# Designing a minibinder against an ArsR family regulator

Target, a DNA-binding transcriptional regulator of the ArsR family: MAAGAGSFESFEGGFDDPSADADDPSAEVLAEAAAAFGLLASSARLHLVWALAQGESDVSGLAERVGGALPAISQHLAKLKLAGLVRSRREGRRVVYLVDDPDVVTIVRLMVGQLADRRAEGAGAQTGARAGRLRGLGA

Starting minibinder, 63 residues: SNEMEKLLIKIILRAAKRKNPILMAMIFAYLANLSKSGDPETKKMAEELMELLAKEIKKAENQ

Predicted complex (target, then binder):
Amino acid sequence: MAAGAGSFESFEGGFDDPSADADDPSAEVLAEAAAAFGLLASSARLHLVWALAQGESDVSGLAERVGGALPAISQHLAKLKLAGLVRSRREGRRVVYLVDDPDVVTIVRLMVGQLADRRAEGAGAQTGARAGRLRGLGA
Amino acid sequence: SNEMEKLLIKIILRAAKRKNPILMAMIFAYLANLSKSGDPETKKMAEELMELLAKEIKKAENQ
Repeated sequence: MAAGAGSFESFEGGFDDPSADADDPSAEVLAEAAAAFGLLASSARLHLVWALAQGESDVSGLAERVGGALPAISQHLAKLKLAGLVRSRREGRRVVYLVDDPDVVTIVRLMVGQLADRRAEGAGAQTGARAGRLRGLGA
Repeated sequence: SNEMEKLLIKIILRAAKRKNPILMAMIFAYLANLSKSGDPETKKMAEELMELLAKEIKKAENQ
């Protein structure tokens, strides 16, 4: 069943699509689109995906690395897992989370890099010679 | 750059084929921000890649 997968694409409906009559999207379609973007609009969730793109981890390891309360981190991970962005497996008593889609890893790294570069440029700097400085971190 | 453009084209084609809506939203968000670049070549690339993404999504819907 691919019923939920295509709702995000109503923007394309303006070409040769049967919905070419250009009616406004339903409230339901708009809510689904908003939910998809809402998943991505959380710095906490992006930080978790970034961390998992660097290596798999359990909840305790993620809390240590990114900060935050364990229940909040677990809730974010559950949302990411339900959306299919991360996966999990059991290793004894622990649940280990991972990102195993290399395209997701690539896009997350590009997004973070783009934002880091924009902030460095906004700081009025020609200091791009030291890419490693972006690691200094207040997480 | 040309290497980043080639990489993004491959990712777009795979994302559309797999019908992965979250990855496609991530690609769109990245490209939309990239299109705000003050560099005209980067802006043009981002706009062309957004058009490719839309085309490939529509193509995948017909399969």

The site is mostly helical. Target residues A36, F37, L39, L40, A83 and L85 offer nonpolar surface, as does a helix bearing V104, I107, V108, L110 and M111. The acidic D101 and D103 lie near the start of that helix, and Q114, L115 and R118 toward its end. The binder meets the site with the first two of its three helices.

All structures and binding outcomes here are computed, and none is measured. Each step edits the parent, meaning the best design so far, and is judged against it.

## Charged positions and the nonpolar center

What does K58N do in the binder's third helix? Predicted affinity falls, so the parent stays. K58 has no lasting contact with the target, and N58 only grazes the target's A22 and D23. These contacts do not account for the loss.

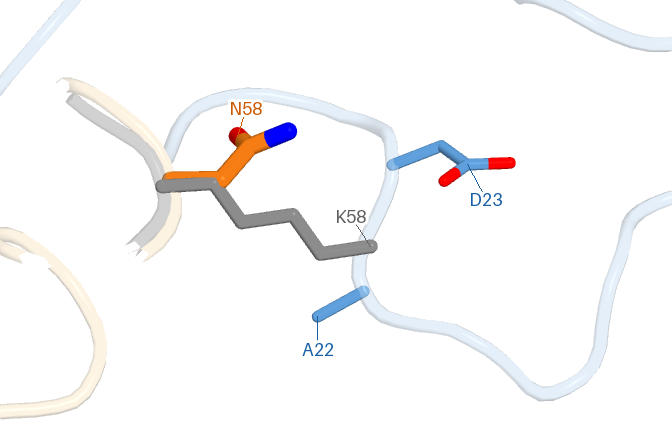
K58N near target A22 and D23, with the old binder laid onto the new pose, the old side chain gray, the new one orange and target residues blue. Dashes in these pictures mark polar contacts in a single prediction; the discussion ignores those that don't recur across predictions.

How does R18L fare in the first helix? It is predicted to weaken binding greatly and is dropped. R18 forms salt bridges with the target's D101 and D103, which leucine cannot do. Placing a nonpolar group beside these acids may be costly, though the variant has no reliable pose to confirm this.

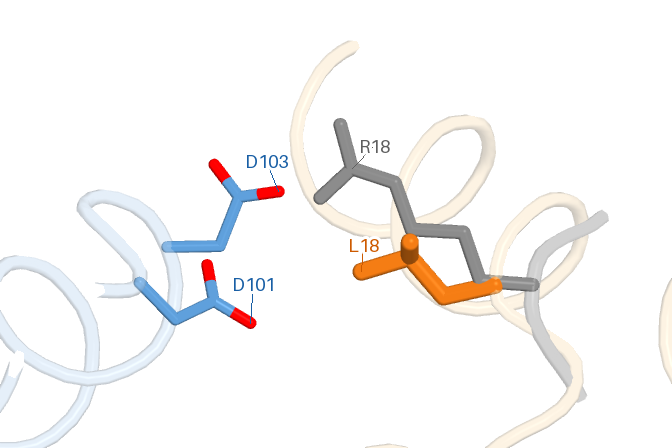
R18L laid onto the parent's pose, beside target D101 and D103.

What follows from I11N+I22F+L23K, across the first two helices? Predicted affinity falls sharply, and the parent stands. Binder I11 and L23 both rest against target D103 and I107, while I22 fits among target A36, L39, A83 and L85. The variant cannot be placed with confidence. Two nonpolar side chains become polar and a third grows, so any of the edits could be responsible.

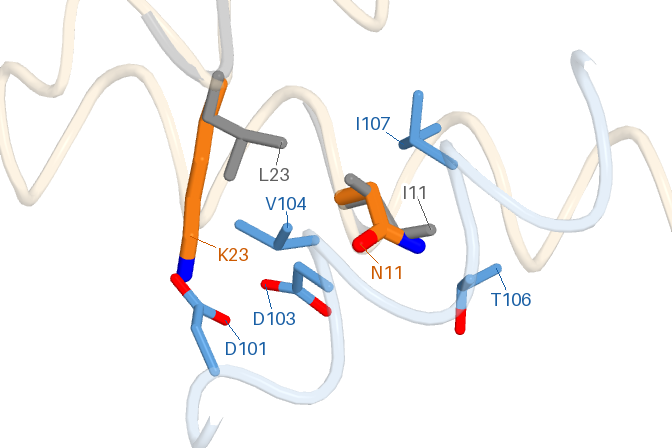
I11N and L23K laid onto the parent's pose, with target D101, D103, V104, T106 and I107.

And R18K+M26L+Y30T, in the same two helices? This set is predicted to be beneficial and becomes the parent. K18 keeps the positive charge and the salt bridges to target D101 and D103. L26 holds on to target L40 and V108 but gives up methionine's contacts with V104 and I107. The smaller T30 still meets target L110 and M111, though no longer Q114, and binder L8 now reaches L110 too. More compact side chains may let the helices settle closer, but no single edit can take the credit.

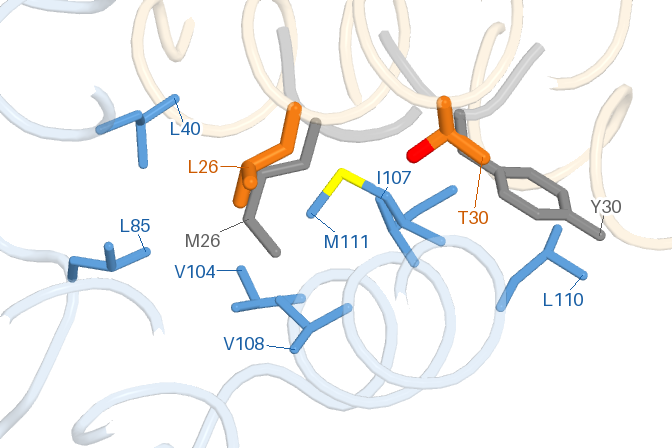
M26L and Y30T among target residues including L40, V108, L110 and M111.

Back in the third helix, what does K58L do? It is predicted to be strongly deleterious and is not kept. Neither lysine nor leucine holds a steady contact with the target, so the interface offers no explanation. Since asparagine also does worse here, the lysine may matter to the binder's own fold or overall charge.

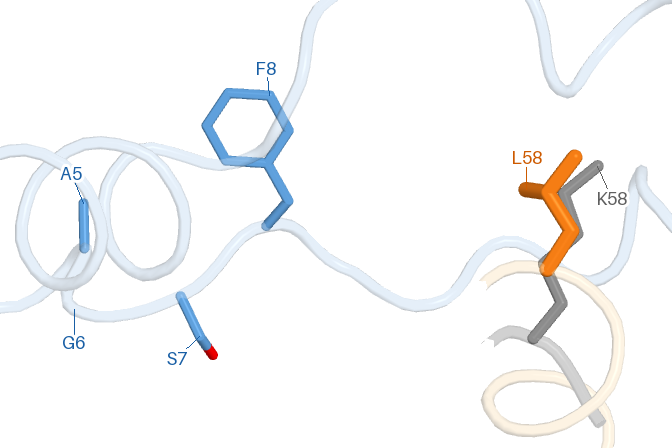
K58L with target A5, G6, S7 and F8.

What happens with R14P+I27L+L34F, in the first two helices? Predicted affinity drops steeply, leaving the parent in place. In the parent, R14 pairs with target D103, I27 lies against target I107, and L34 against target Q114. No dependable pose emerges for the variant. Proline removes the charge and tends to break helices, which makes it a suspect, although the other edits may contribute.

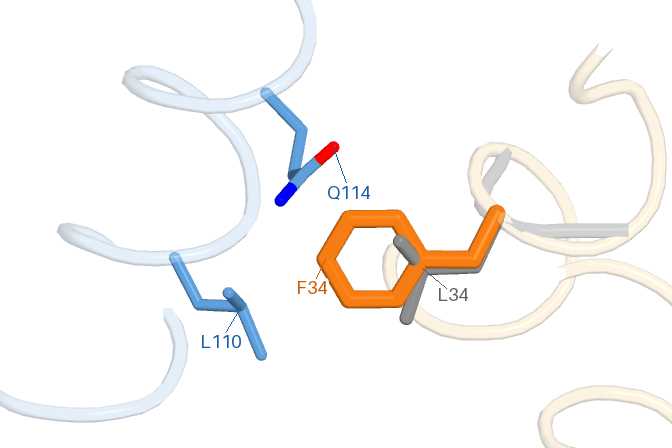
L34F laid onto the parent's pose, near target L110 and Q114.

## The start of the second helix and its surroundings

Does L23I, a swap between isomers, make a difference? It is predicted to weaken binding severely, so leucine stays. L23 contacts target D103 and V104, whereas I23 keeps only V104. The binder also shifts, and its M4 loses touch with target L110. Isoleucine branches nearer the backbone, so this spot appears to read shape as well as hydrophobicity.

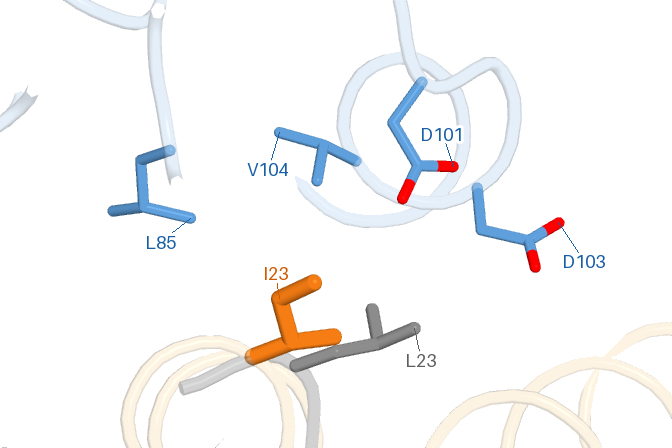
L23I with target L85, D101, D103 and V104.

What about P21V, early in the second helix? Predicted affinity rises, and V21 is carried forward. Valine sits against target E32 just as proline does, while binder K18 loses its salt bridge to target D101. The contacts do not explain the gain. One possibility is that the backbone adjusts more freely without the proline ring.

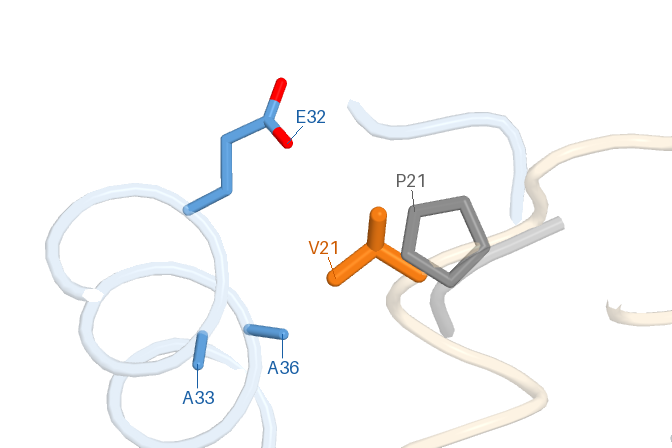
P21V beside target E32, A33 and A36.

How does L8W+I27F+E47Q, with an edit in each helix, turn out? The combination is predicted to be highly deleterious and is discarded. Binder L8 and I27 lean on target L110 and I107 respectively, while E47 has no regular partner on the target. The variant's placement is uncertain. The larger aromatic rings may crowd the target helix, but their effects cannot be separated from that of E47Q.

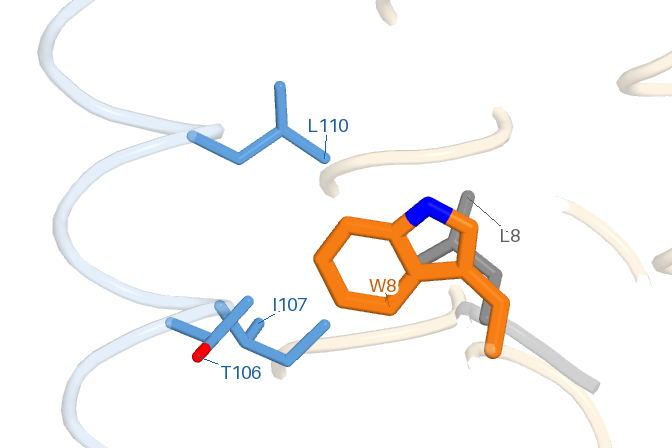
L8W laid onto the parent's pose, near target T106, I107 and L110.

What does K19R do in the loop between the first two helices? It is predicted to be neutral, and the parent keeps K19. Neither side chain engages the target steadily, and both are positive, which fits the lack of a clear change.

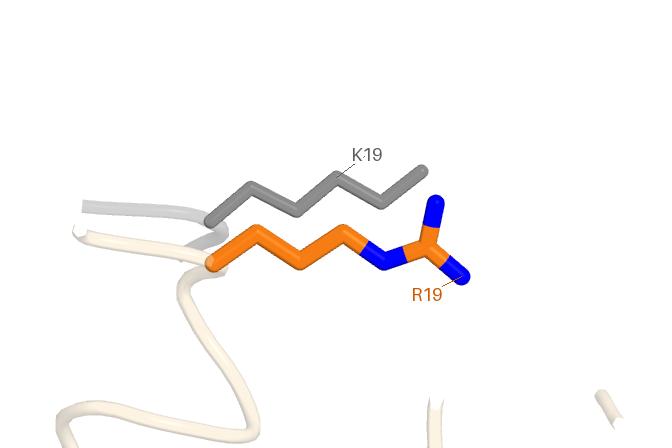
K19R, with no target residue close enough to be drawn.

## Along the target helix from D103 to R118

What comes of N33I, farther along the binder's second helix? The edit is predicted to strengthen binding and joins the parent. N33 touches target L115 and hydrogen bonds to target R118. I33 keeps L115, adds target M111 and has a backbone hydrogen bond to R118. A nonpolar side chain probably suits the methionine and leucine surface better than an amide does.

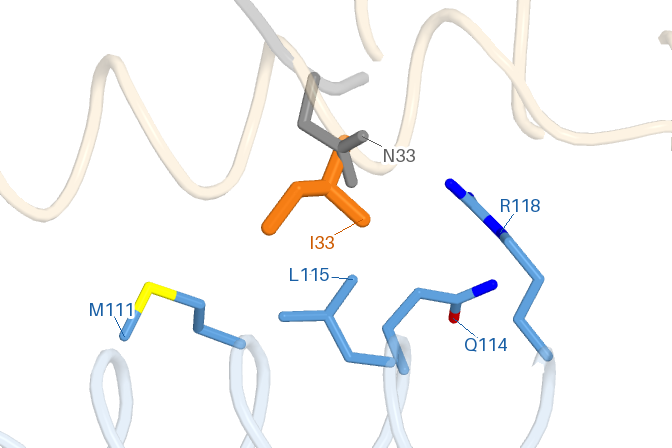
N33I with target M111, Q114, L115 and R118.

A turn earlier on that helix, how does A29M fare? Predicted affinity is about unchanged, so A29 remains. Alanine only brushes target M111, whereas methionine reaches target F37 and L40. The added contact brings no clear benefit, perhaps because fixing a long, flexible side chain in place has a cost of its own.

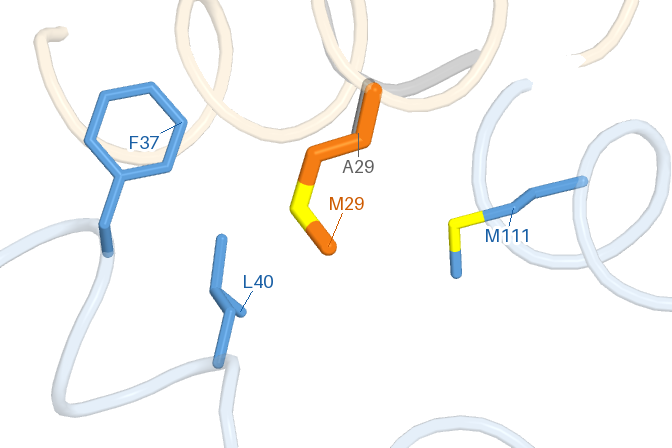
A29M with target F37, L40 and M111.

What is the effect of I11Y in the first helix? Predicted affinity falls a long way, and the edit is dropped. Tyrosine meets the same target residues as isoleucine, D103, T106 and I107, and binder K18 even gains a salt bridge to D103. The contacts leave the loss unexplained, though the large ring may fit this surface less well than a compact aliphatic group.

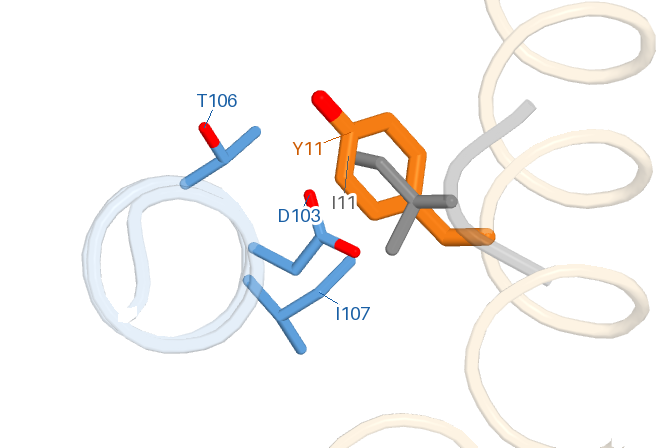
I11Y against target D103, T106 and I107.

How does the second helix respond to L23H? The edit is predicted to be deleterious, and the parent is retained. In this parent L23 contacts target D103, V104 and I107, of which histidine keeps only V104. The binder moves, bringing its L34 onto target L110 and taking its I22 off target L39. As with isoleucine, the change of pose suggests that leucine's shape helps seat the binder.

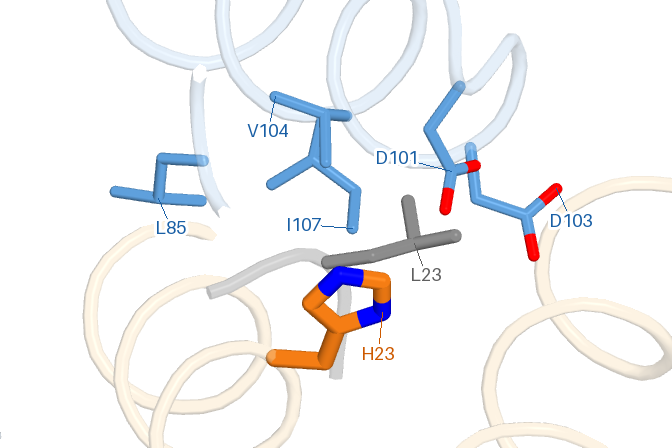
L23H with target L85, D101, D103, V104 and I107.

What does I33Y do toward the other end of that helix? It is predicted to weaken binding markedly, so I33 stays. Tyrosine retains target L115 but loses target M111 and the backbone hydrogen bond to R118. Binder I22 picks up target A83, which does not make up the difference. The ring may be too bulky for a spot that takes asparagine and favors isoleucine.

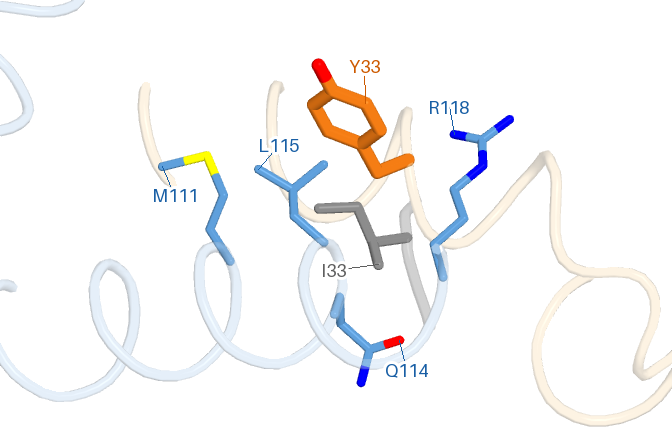
I33Y with target M111, Q114, L115 and R118.

What results from L8Q+I11K+K36D, in the first two helices? Predicted affinity falls heavily, and none of the edits is kept. In the parent, L8 covers target L110, I11 covers target D103, T106 and I107, and K36 just reaches target R118. The variant has no trustworthy pose. Its new charges look complementary to D103 and R118, but the loss of nonpolar packing may outweigh any such attraction. The individual effects remain unknown.

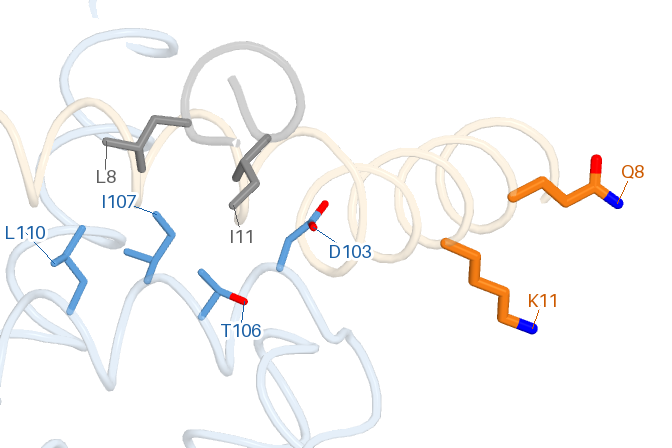
I11K and L8Q laid onto the parent's pose, with target D103, T106, I107 and L110.

And R14L+F28L+L34F, also in those helices? Together they are predicted to be strongly deleterious, and the parent stands. Binder R14 forms a salt bridge with target D103, F28 lies against target F37, and L34 meets target Q114. The variant cannot be positioned reliably. Losing the charge pair, losing the aromatic contact or adding bulk at position 34 could each play a part.

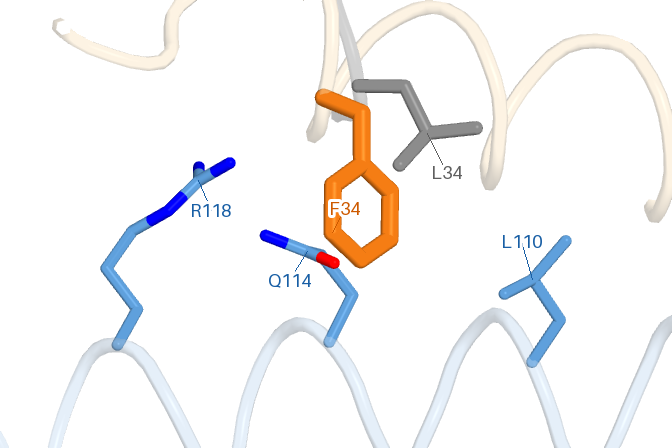
L34F laid onto the parent's pose, near target L110, Q114 and R118.

## The whole interface

The best design carries R18K+P21V+M26L+Y30T+N33I. Its predicted affinity is far above that of the starting design, and its interface is modelled with confidence.

Final minibinder: SNEMEKLLIKIILRAAKKKNVILMALIFATLAILSKSGDPETKKMAEELMELLAKEIKKAENQ

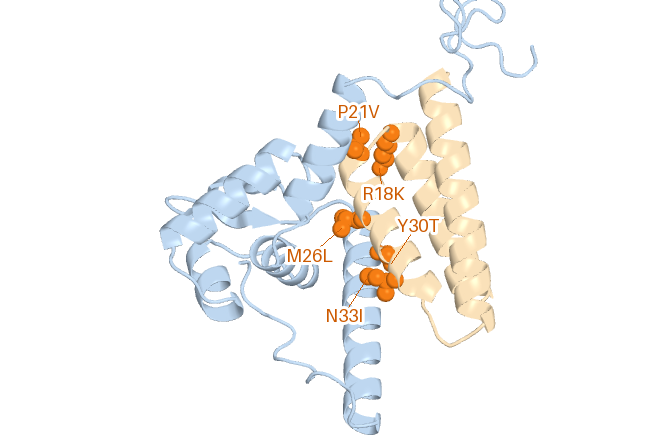
The final complex, with the target pale blue, the binder pale orange and side chains that differ from the start as orange spheres.

The predictions favor a binder that covers the target's nonpolar surface with mostly medium-sized aliphatic side chains. Binder I11 and L23, beside target D103 and I107, look especially sensitive to shape, and I33 suits target M111 and L115. Binder L26, on target L40 and V108, and T30, on target L110 and M111, are supported only as a set with K18. Valine is preferred to proline at position 21, beside target E32.

Other contacts rest on less direct evidence. Binder M4 and L8 cover target L110, I22 meets target A36, L39 and L85, and A25 and F28 meet target F37. Binder I27 and L34 lie on target I107 and Q114 respectively. Near the target's acids, the predictions favor positive side chains: R14 pairs with D103, and position 18 does far better with arginine than with leucine, although the K18 salt bridges do not persist in the final interface.

The predictions argue against tyrosine at binder positions 11 and 33, isoleucine or histidine at 23, and combinations that make the nonpolar face polar. They also favor keeping binder K58, even though it has no steady partner on the target.